# Nanobody substitutions against a YebC/PmpR family regulator

The surface this nanobody covers is made of a helix, neighbouring strands and a short loop, with exposed hydrophobic side chains bordered by charged ones. It belongs to a YebC/PmpR family DNA-binding transcriptional regulator from Gammaproteobacteria, and the sequence may represent just one domain. All structures and binding effects here are computed rather than measured, so they may be mistaken.

Target sequence: NLGTDGSVAYMFEHKGQISFAPGVDEEALMDAALEAGADDVVVNDDGSIDVFTTFADFISVNEALAAAGFKGDEAEVTMIPSTTATLDLET

Starting nanobody: QVQLQESGGGLVQAGGSLRLSCAASGSISGFLFMTWYRQAPGKQREWVATMLNAGYTEYASSVEGRFTLSRDNAKNTVYLQMNSLKPEDTAVYYCNLFQRSDYYWGQGTQVTVSS

Backbone model:
């Protein structure tokens, strides 16, 4: 039993994040991003969209979105917790 | 606009080392990502390693422990130190700079590792 108390640590991953202002075609952008290998696409309440990628896929996702007519407004690095939490004995 | 020029490639014996340089025509102090890719004949472009502005680095599993990124902001240059080279590392190596929502590619430098 891997409990959540003291014996299990959450893992974090660095992700690339590409942000789009409100007004883009949300469905088309989401389809293009996920097809290109994005890890997640979040449509925010204000209509802005965030696309998350690994560093390995960051440039190729950007290239695919540009080919589909979408250019990101901003990019940044974010830390995303992993849902597969297993304590590494080499901590 | 930033122009990138890779150098340091060449022919090297398996087990050997090379240091690749990616020199930028302007300041690299504001980059978000500096990334090395490689492409072997008949294969798709493969991610090799990424450096963040803050210094964090990640490597493809195929090169981790053998390749090391570093930089010299005064020279506007990022380096890829490649040790324990293998024939499967043979490829054209490209650097990519991502800055302010745009990205720039260098023209590539050939690395050939003979057995």
């Amino acid at each position: 039993n891997l409990g959540t108390d003291g014996s299990v640590a959450y893992m974090f991953e660095h992700k690339g994040q590409i942000s789009f202002a409100p007004g883009v075609d949300e469905e088309a952008l989401m389809d293009a991003a996920l097809e290109a290998g994005a890890d997640d696409v979040v449509v925010n309440d204000d209509g802005s969209i965030d696309v998350f990628t690994t560093f390995a896929d960051f440039i190729s996702v950007n290239e695919a979105l540009a080919a589909a007519g979408f250019k990101g407004d901003e990019a940044e690095v974010t830390m995303i917790p992993s849902t597969t939490a297993t304590l590494d004995l080499e901590t | 606009q930033v122009q990138l020029q890779e150098s340091g490639g060449g022919l090297v014996q398996a087990g050997g080392s090379l240091r690749l340089s990616c020199a930028a025509s302007g300041s690299i102090s504001g980059f978000l990502f500096m990334t090395w890719y490689r492409q072997a004949p008949g294969k798709q472009r493969e991610w090799v390693a990424t450096m963040l502005n803050a210094g964090y680095t990640e490597y493809a599993s195929s090169v981790e422990g053998r390749f090391t990124l570093s930089r010299d902001n005064a020279k506007n240059t990022v380096y890829l130190q490649m040790n324990s080279l293998k024939p499967e590392d043979t490829a054209v190596y490209y650097c990519n700079l991502f800055q302010r929502s745009d990205y720039y590619w260098g023209q590539g430098t050939q690395v050939t590792v003979s057995s």

Numbering runs sequentially along each chain and follows no antibody scheme. Each variant is built on the current lead, meaning the best design so far, and compared with it.

## 1. Position 56 in CDR2

With isoleucine in place of Tyr56, the mutant should bind less avidly than the current lead, according to the prediction. The tyrosine lies against the target's His14 and Phe55, whereas isoleucine reaches only His14. A shorter, branched side chain probably cannot span both rings.

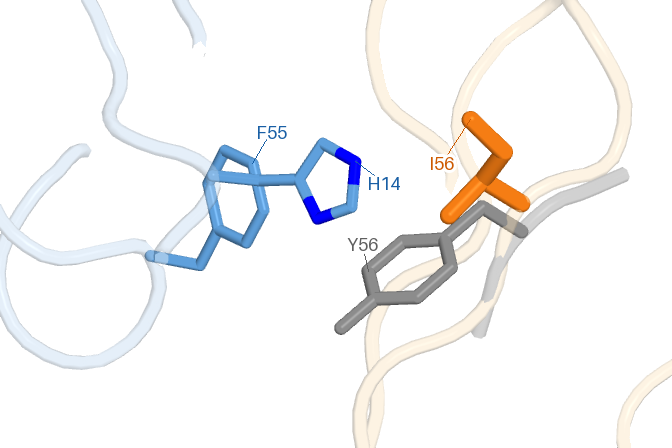
Isoleucine in place of Tyr56 beside target His14 and Phe55, with the old side chain gray, the new one orange and target residues blue. These views use one predicted model apiece and draw its polar contacts as dashes; only those that persist from model to model count as bonds in the text.

## 2. Positions 33 and 96

Here leucine in place of Phe33, together with glycine in place of Asn96, sharply lowers predicted binding. In the lead, CDR1's Phe33 meets the target's Phe55, Phe58 and Val77, while CDR3's Asn96 rests on target Ile59. The variant has no reliable docked structure. Glycine may leave a gap or loosen the base of CDR3, but this pair cannot separate the two effects.

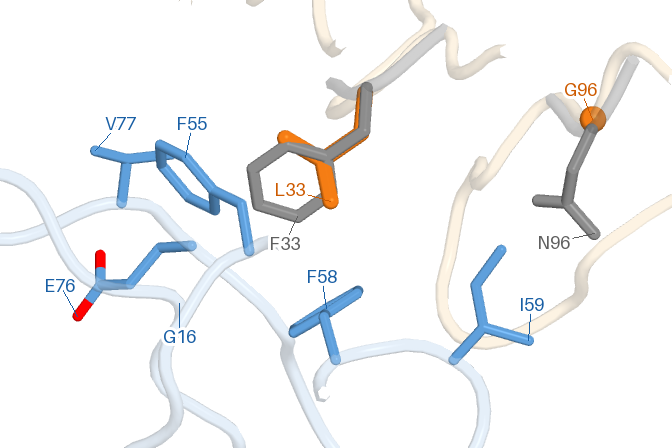
Leucine in place of Phe33 and glycine in place of Asn96, with target Phe55, Phe58, Ile59 and Val77.

## 3. Position 32 in CDR1

Owing to phenylalanine in place of Leu32, the modelled complex weakens. Leucine touches the target's Ala75, but the ring finds no consistent partner, perhaps because it fits poorly against this strand. Target Asn62 also shifts its contact from the binder's Tyr103 to Phe98.

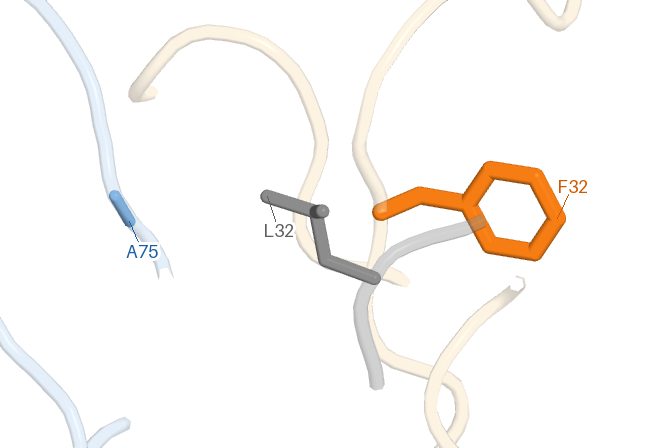
Phenylalanine in place of Leu32, near target Ala75.

## 4. Position 103 in CDR3

The mutant with arginine in place of Tyr103 is expected to bind far less avidly than the lead. Tyrosine lies along the target helix, over Ile59, Asn62 and Glu63. Arginine could in principle pair with that glutamate, yet no dependable binding mode emerges. The broad ring seems more useful here than a complementary charge.

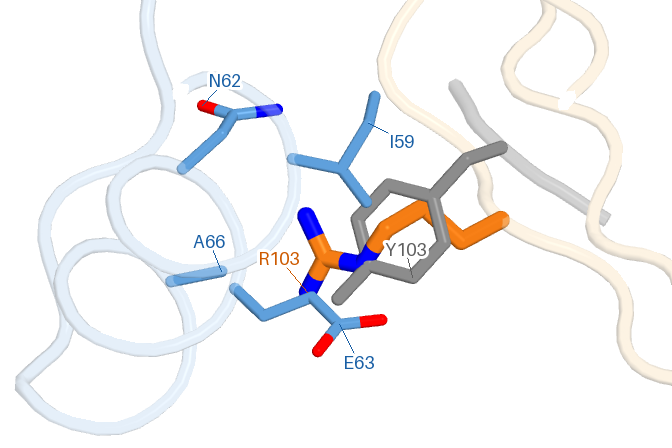
Arginine in place of Tyr103, with target Ile59, Asn62, Glu63 and Ala66.

## 5. Position 98 in CDR3

Here glycine in place of Phe98 greatly lowers computed binding. The ring bridges the target's helical Phe58 and strand residue Ala75, and without it the nanobody cannot be placed with confidence. Glycine likely empties a hydrophobic space while making the loop floppier.

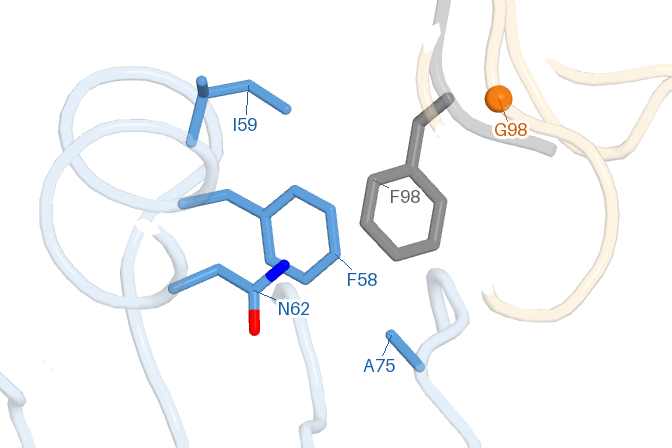
Glycine in place of Phe98, with target Phe58, Ile59, Asn62 and Ala75.

## 6. Position 101 in CDR3

Owing to glycine in place of Ser101, the complex is predicted to weaken. Serine makes a backbone hydrogen bond to the target's Lys71, which glycine only grazes. The binder's Tyr103 also loses target Ile59 and Asn62, the latter now touching binder Phe98. Since glycine retains the backbone groups, the loss may reflect a change in loop shape.

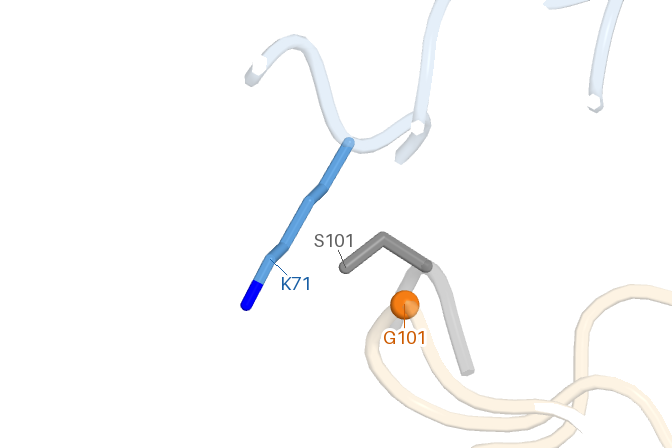
Glycine in place of Ser101 near target Lys71, with the old binder laid onto the new pose.

## 7. Positions 98 and 103

With threonine in place of Phe98 and glutamine in place of Tyr103, the mutant is expected to bind less avidly than the lead. Threonine keeps the target's Phe58 but loses Ala75, and glutamine keeps Ile59 but loses Asn62 and Glu63. In CDR2, Leu52 gains target His14 while Tyr56 loses target Phe55. Both replacements cover less surface than the rings did, although their separate costs are unknown.

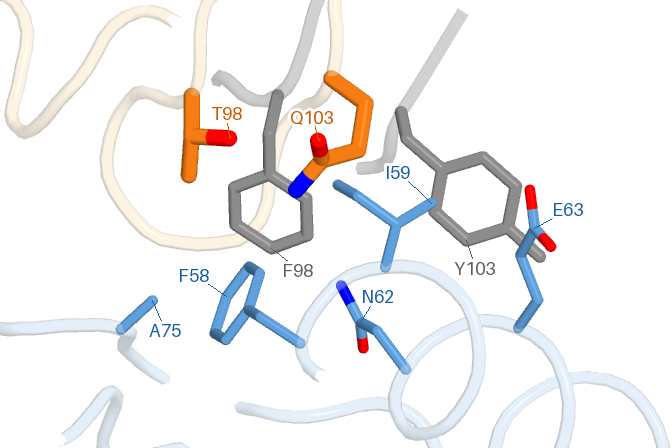
Threonine in place of Phe98 and glutamine in place of Tyr103, with target Phe58, Ile59, Asn62, Glu63 and Ala75.

## 8. Position 50 in CDR2

Here isoleucine in place of Thr50 lowers predicted binding. Both residues touch the target's Phe55, so the local contact does not explain it. Farther away, the binder's Tyr103 loses target Ile59 and Asn62, and binder Phe98 picks up Asn62. The extra bulk may nudge the whole nanobody into a less favorable position.

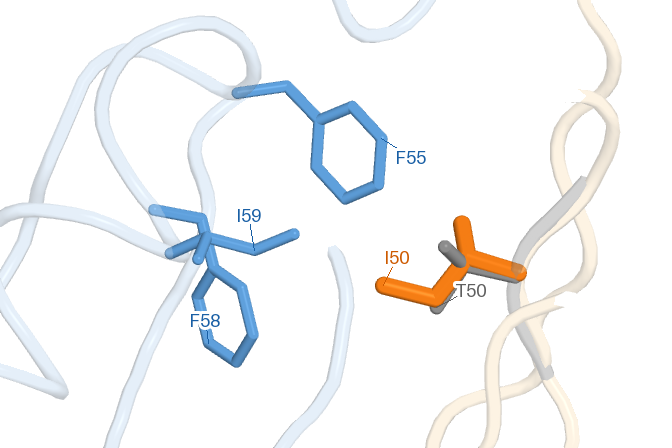
Isoleucine in place of Thr50 with target Phe55, Phe58 and Ile59, the old binder laid onto the new pose.

## 9. Position 58 in CDR2

Owing to phenylalanine in place of Glu58, the modelled complex weakens severely. The binder's glutamate lies against target Phe55, so a ring might seem a natural partner, but the variant yields no trustworthy arrangement. The contacts leave the cause open. One possibility is that glutamate offers its carbon chain to the target and its charge to water, which a rigid ring cannot mimic.

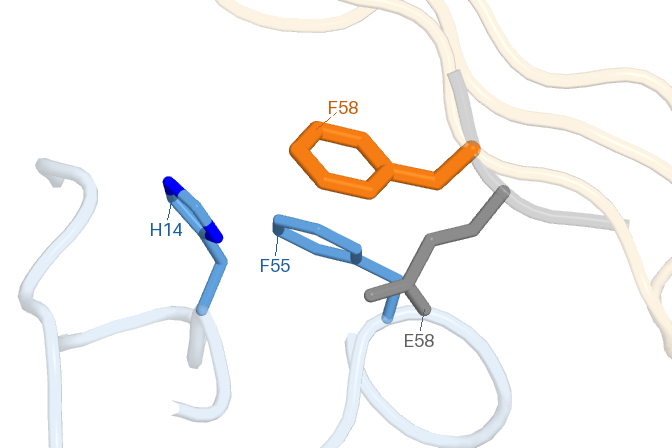
Phenylalanine in place of binder Glu58, with target His14 and Phe55.

## 10. Positions 33 and 52

The mutant with tyrosine in place of Phe33 and asparagine in place of Leu52 should bind much less avidly than the lead, by the prediction. Both original residues press on the target's Phe55 and Val77, with Phe33 also reaching target Phe58. The variant does not dock convincingly. Burying polar groups on this greasy patch is probably costly, though either substitution could be responsible.

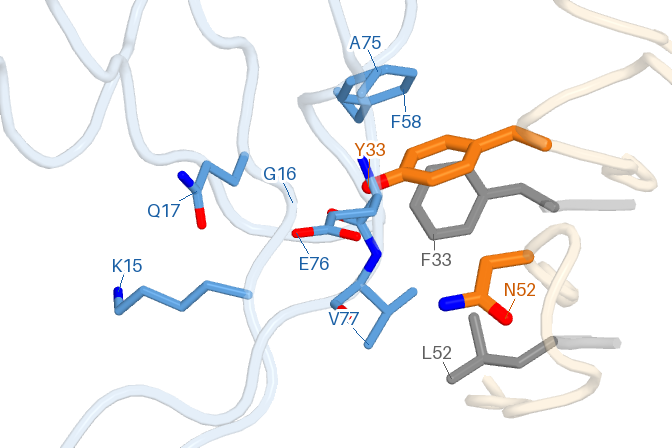
Tyrosine in place of Phe33 and asparagine in place of Leu52, with target residues including Phe58, Ala75 and Val77.

## 11. Positions 52 and 98

Here isoleucine in place of Leu52, together with tyrosine in place of Phe98, raises predicted binding. Isoleucine preserves the contacts with target Phe55 and Val77. Tyrosine retains target Phe58 and Ala75 and adds Ile59, while the binder's Ser101 gains a hydrogen bond to the backbone of target Asp73. Keeping each side chain's character while adjusting its shape seems to refine the fit, but neither substitution can be credited alone. Both carry forward in the new lead.

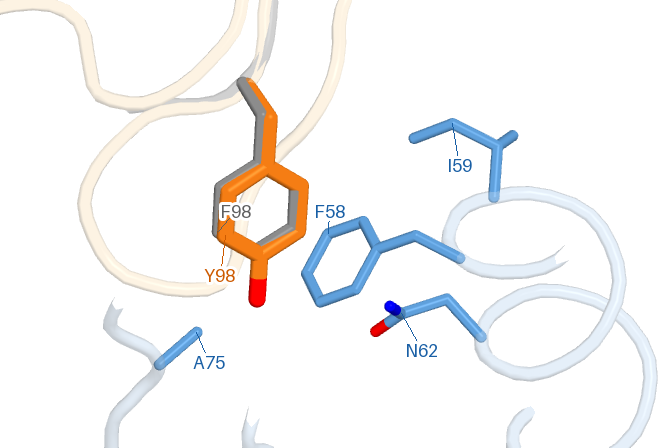
Tyrosine in place of Phe98, with target Phe58, Ile59, Asn62 and Ala75.

## 12. Position 56 in CDR2

Owing to serine in place of Tyr56, the complex is expected to weaken. Tyrosine covers the target's His14 and Phe55, whereas serine merely brushes His14. Taken with the isoleucine variant, this suggests that neither a hydroxyl nor hydrophobicity alone replaces the ring's reach.

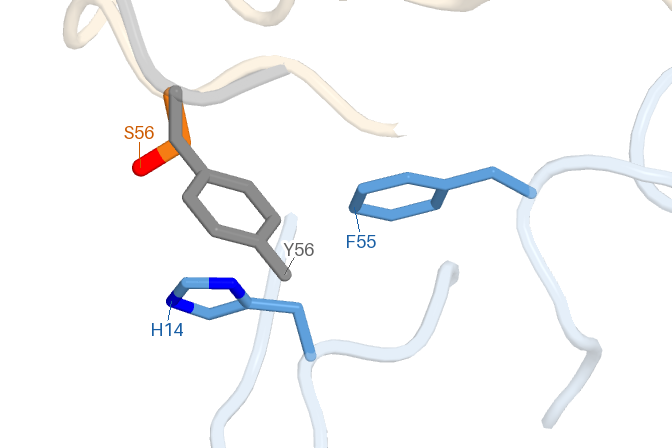
Serine in place of Tyr56, with target His14 and Phe55.

## 13. Positions 52 and 103

With leucine in place of Ile52 and histidine in place of Tyr103, the mutant is predicted to bind far less avidly than the lead. In the lead, Ile52 contacts target Phe55 and Val77, and Tyr103 contacts target Ile59 and Glu63. The variant has no credible bound structure. Leucine was accommodated in the starting design, making the smaller, more polar histidine the likelier cause, though it is not tested alone.

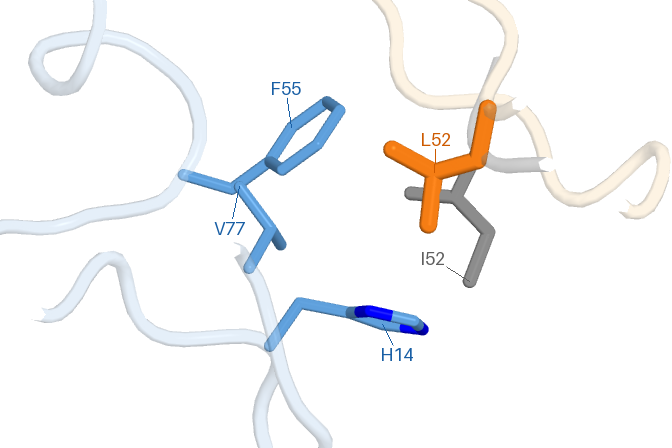
Leucine in place of Ile52, with target His14, Phe55 and Val77.

## 14. Position 98 in CDR3

Here glutamate in place of Tyr98 drastically lowers computed binding. Tyrosine sits against the target's Phe58, Ile59 and Ala75, and with glutamate the docking becomes uncertain. A carboxylate would probably have to shed water among these nonpolar residues with no compensating charge.

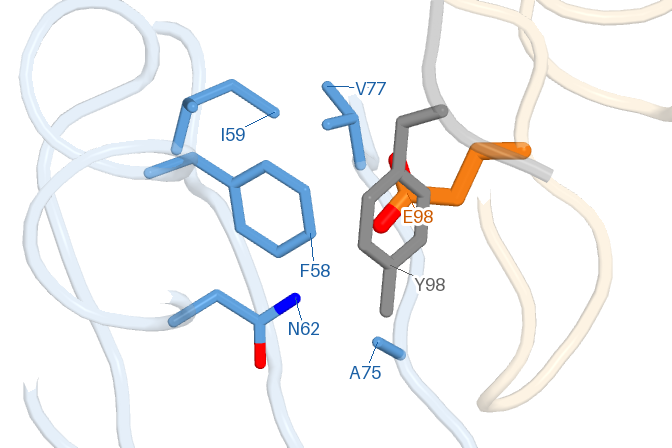
Glutamate in place of Tyr98, with target Phe58, Ile59, Asn62, Ala75 and Val77.

## 15. Position 103 in CDR3

Owing to phenylalanine in place of Tyr103, the modelled complex weakens. The ring stays on target Ile59 but trades Glu63 for Phe58 and Asn62. Meanwhile the binder's Tyr98 loses target Ile59, and Ser101 loses its hydrogen bonds to target Lys71 and Asp73. The hydroxyl may help hold the ring, and with it CDR3, in position.

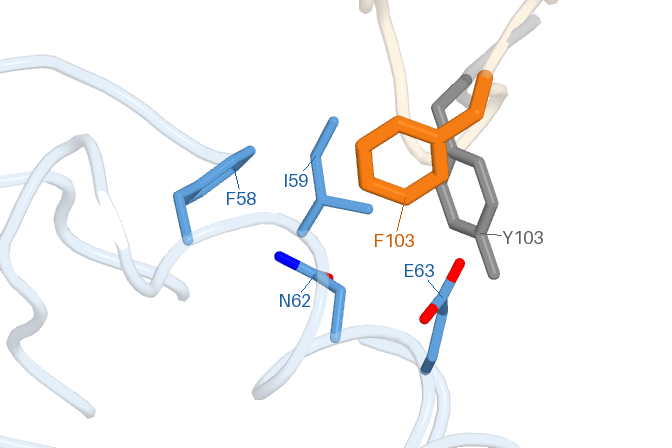
Phenylalanine in place of Tyr103, with target Phe58, Ile59, Asn62 and Glu63.

## 16. Position 101 in CDR3

The mutant with threonine in place of Ser101 is expected to bind more avidly than the lead. Threonine keeps the backbone hydrogen bond to target Lys71 and adds further hydrogen bonding to that residue. It gives up serine's bond to the Asp73 backbone but nestles against target Gly72, Asp73 and Glu74. Its methyl group plausibly adds packing and steadies the loop. This variant becomes the lead.

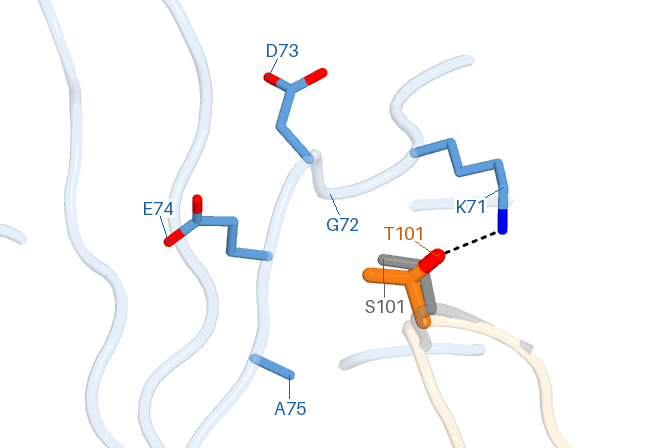
Threonine in place of Ser101, with target residues Lys71 through Ala75.

## 17. Position 33 in CDR1

Here leucine in place of Phe33 raises predicted binding. Leucine touches the same target residues, Phe55, Phe58 and Val77, while the binder's Tyr98 gains a hydrogen bond to target Asn62. The smaller side chain may let the surfaces settle together better, and it is kept. This casts suspicion on Gly96 in variant 2, although the surrounding sequence has since changed.

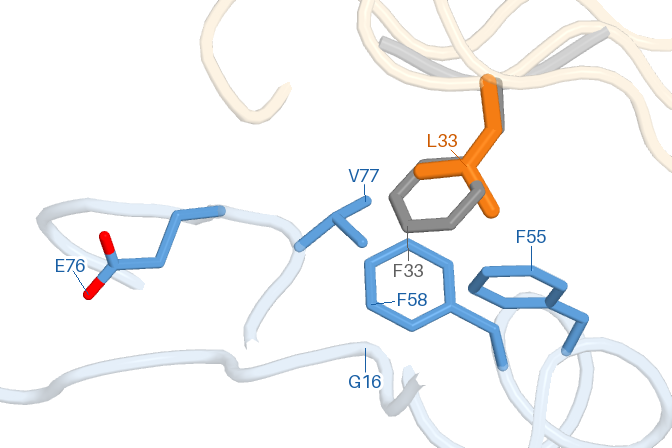
Leucine in place of Phe33, with target residues including Phe55, Phe58 and Val77.

## What this target wants

The best design is variant 17, which carries Leu33, Ile52, Tyr98 and Thr101. It is predicted to bind far better than the starting nanobody, with a confidently modelled interface.

Final nanobody: QVQLQESGGGLVQAGGSLRLSCAASGSISGFLLMTWYRQAPGKQREWVATMINAGYTEYASSVEGRFTLSRDNAKNTVYLQMNSLKPEDTAVYYCNLYQRTDYYWGQGTQVTVSS

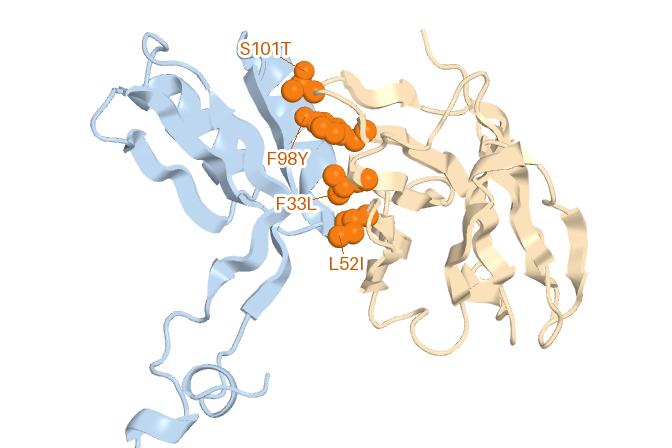
The final complex, with the target pale blue, the binder pale orange and the side chains that differ from the start as orange spheres.

The predictions favor closely fitted hydrophobic cover for the target's Phe55, Phe58 and Val77, supplied by binder Leu33 and Ile52. Around that patch they favor the binder's Leu32 on the strand, a compact Thr50, Glu58, and Tyr56 reaching across target His14 and Phe55.

Along the target's Ile59, Asn62 and Glu63, they favor tyrosines at binder positions 98 and 103, combining broad rings with polar tips. At the target loop, Thr101 provides hydrogen bonding and packing, beside binder Asp102's salt bridge to target Lys71. The framework contributes too, though it is never varied: Trp47 covers target Phe55 and Ala56, Tyr37 and Trp105 meet Ile59, and Arg45 pairs with Glu63.

The same predictions argue against glycine in the contacting part of CDR3, charge at binder positions 98 or 103, smaller residues at 56, and added bulk at 32, 50 or 58. Polar groups at 33 and 52 also look unfavorable, though they are only tried together.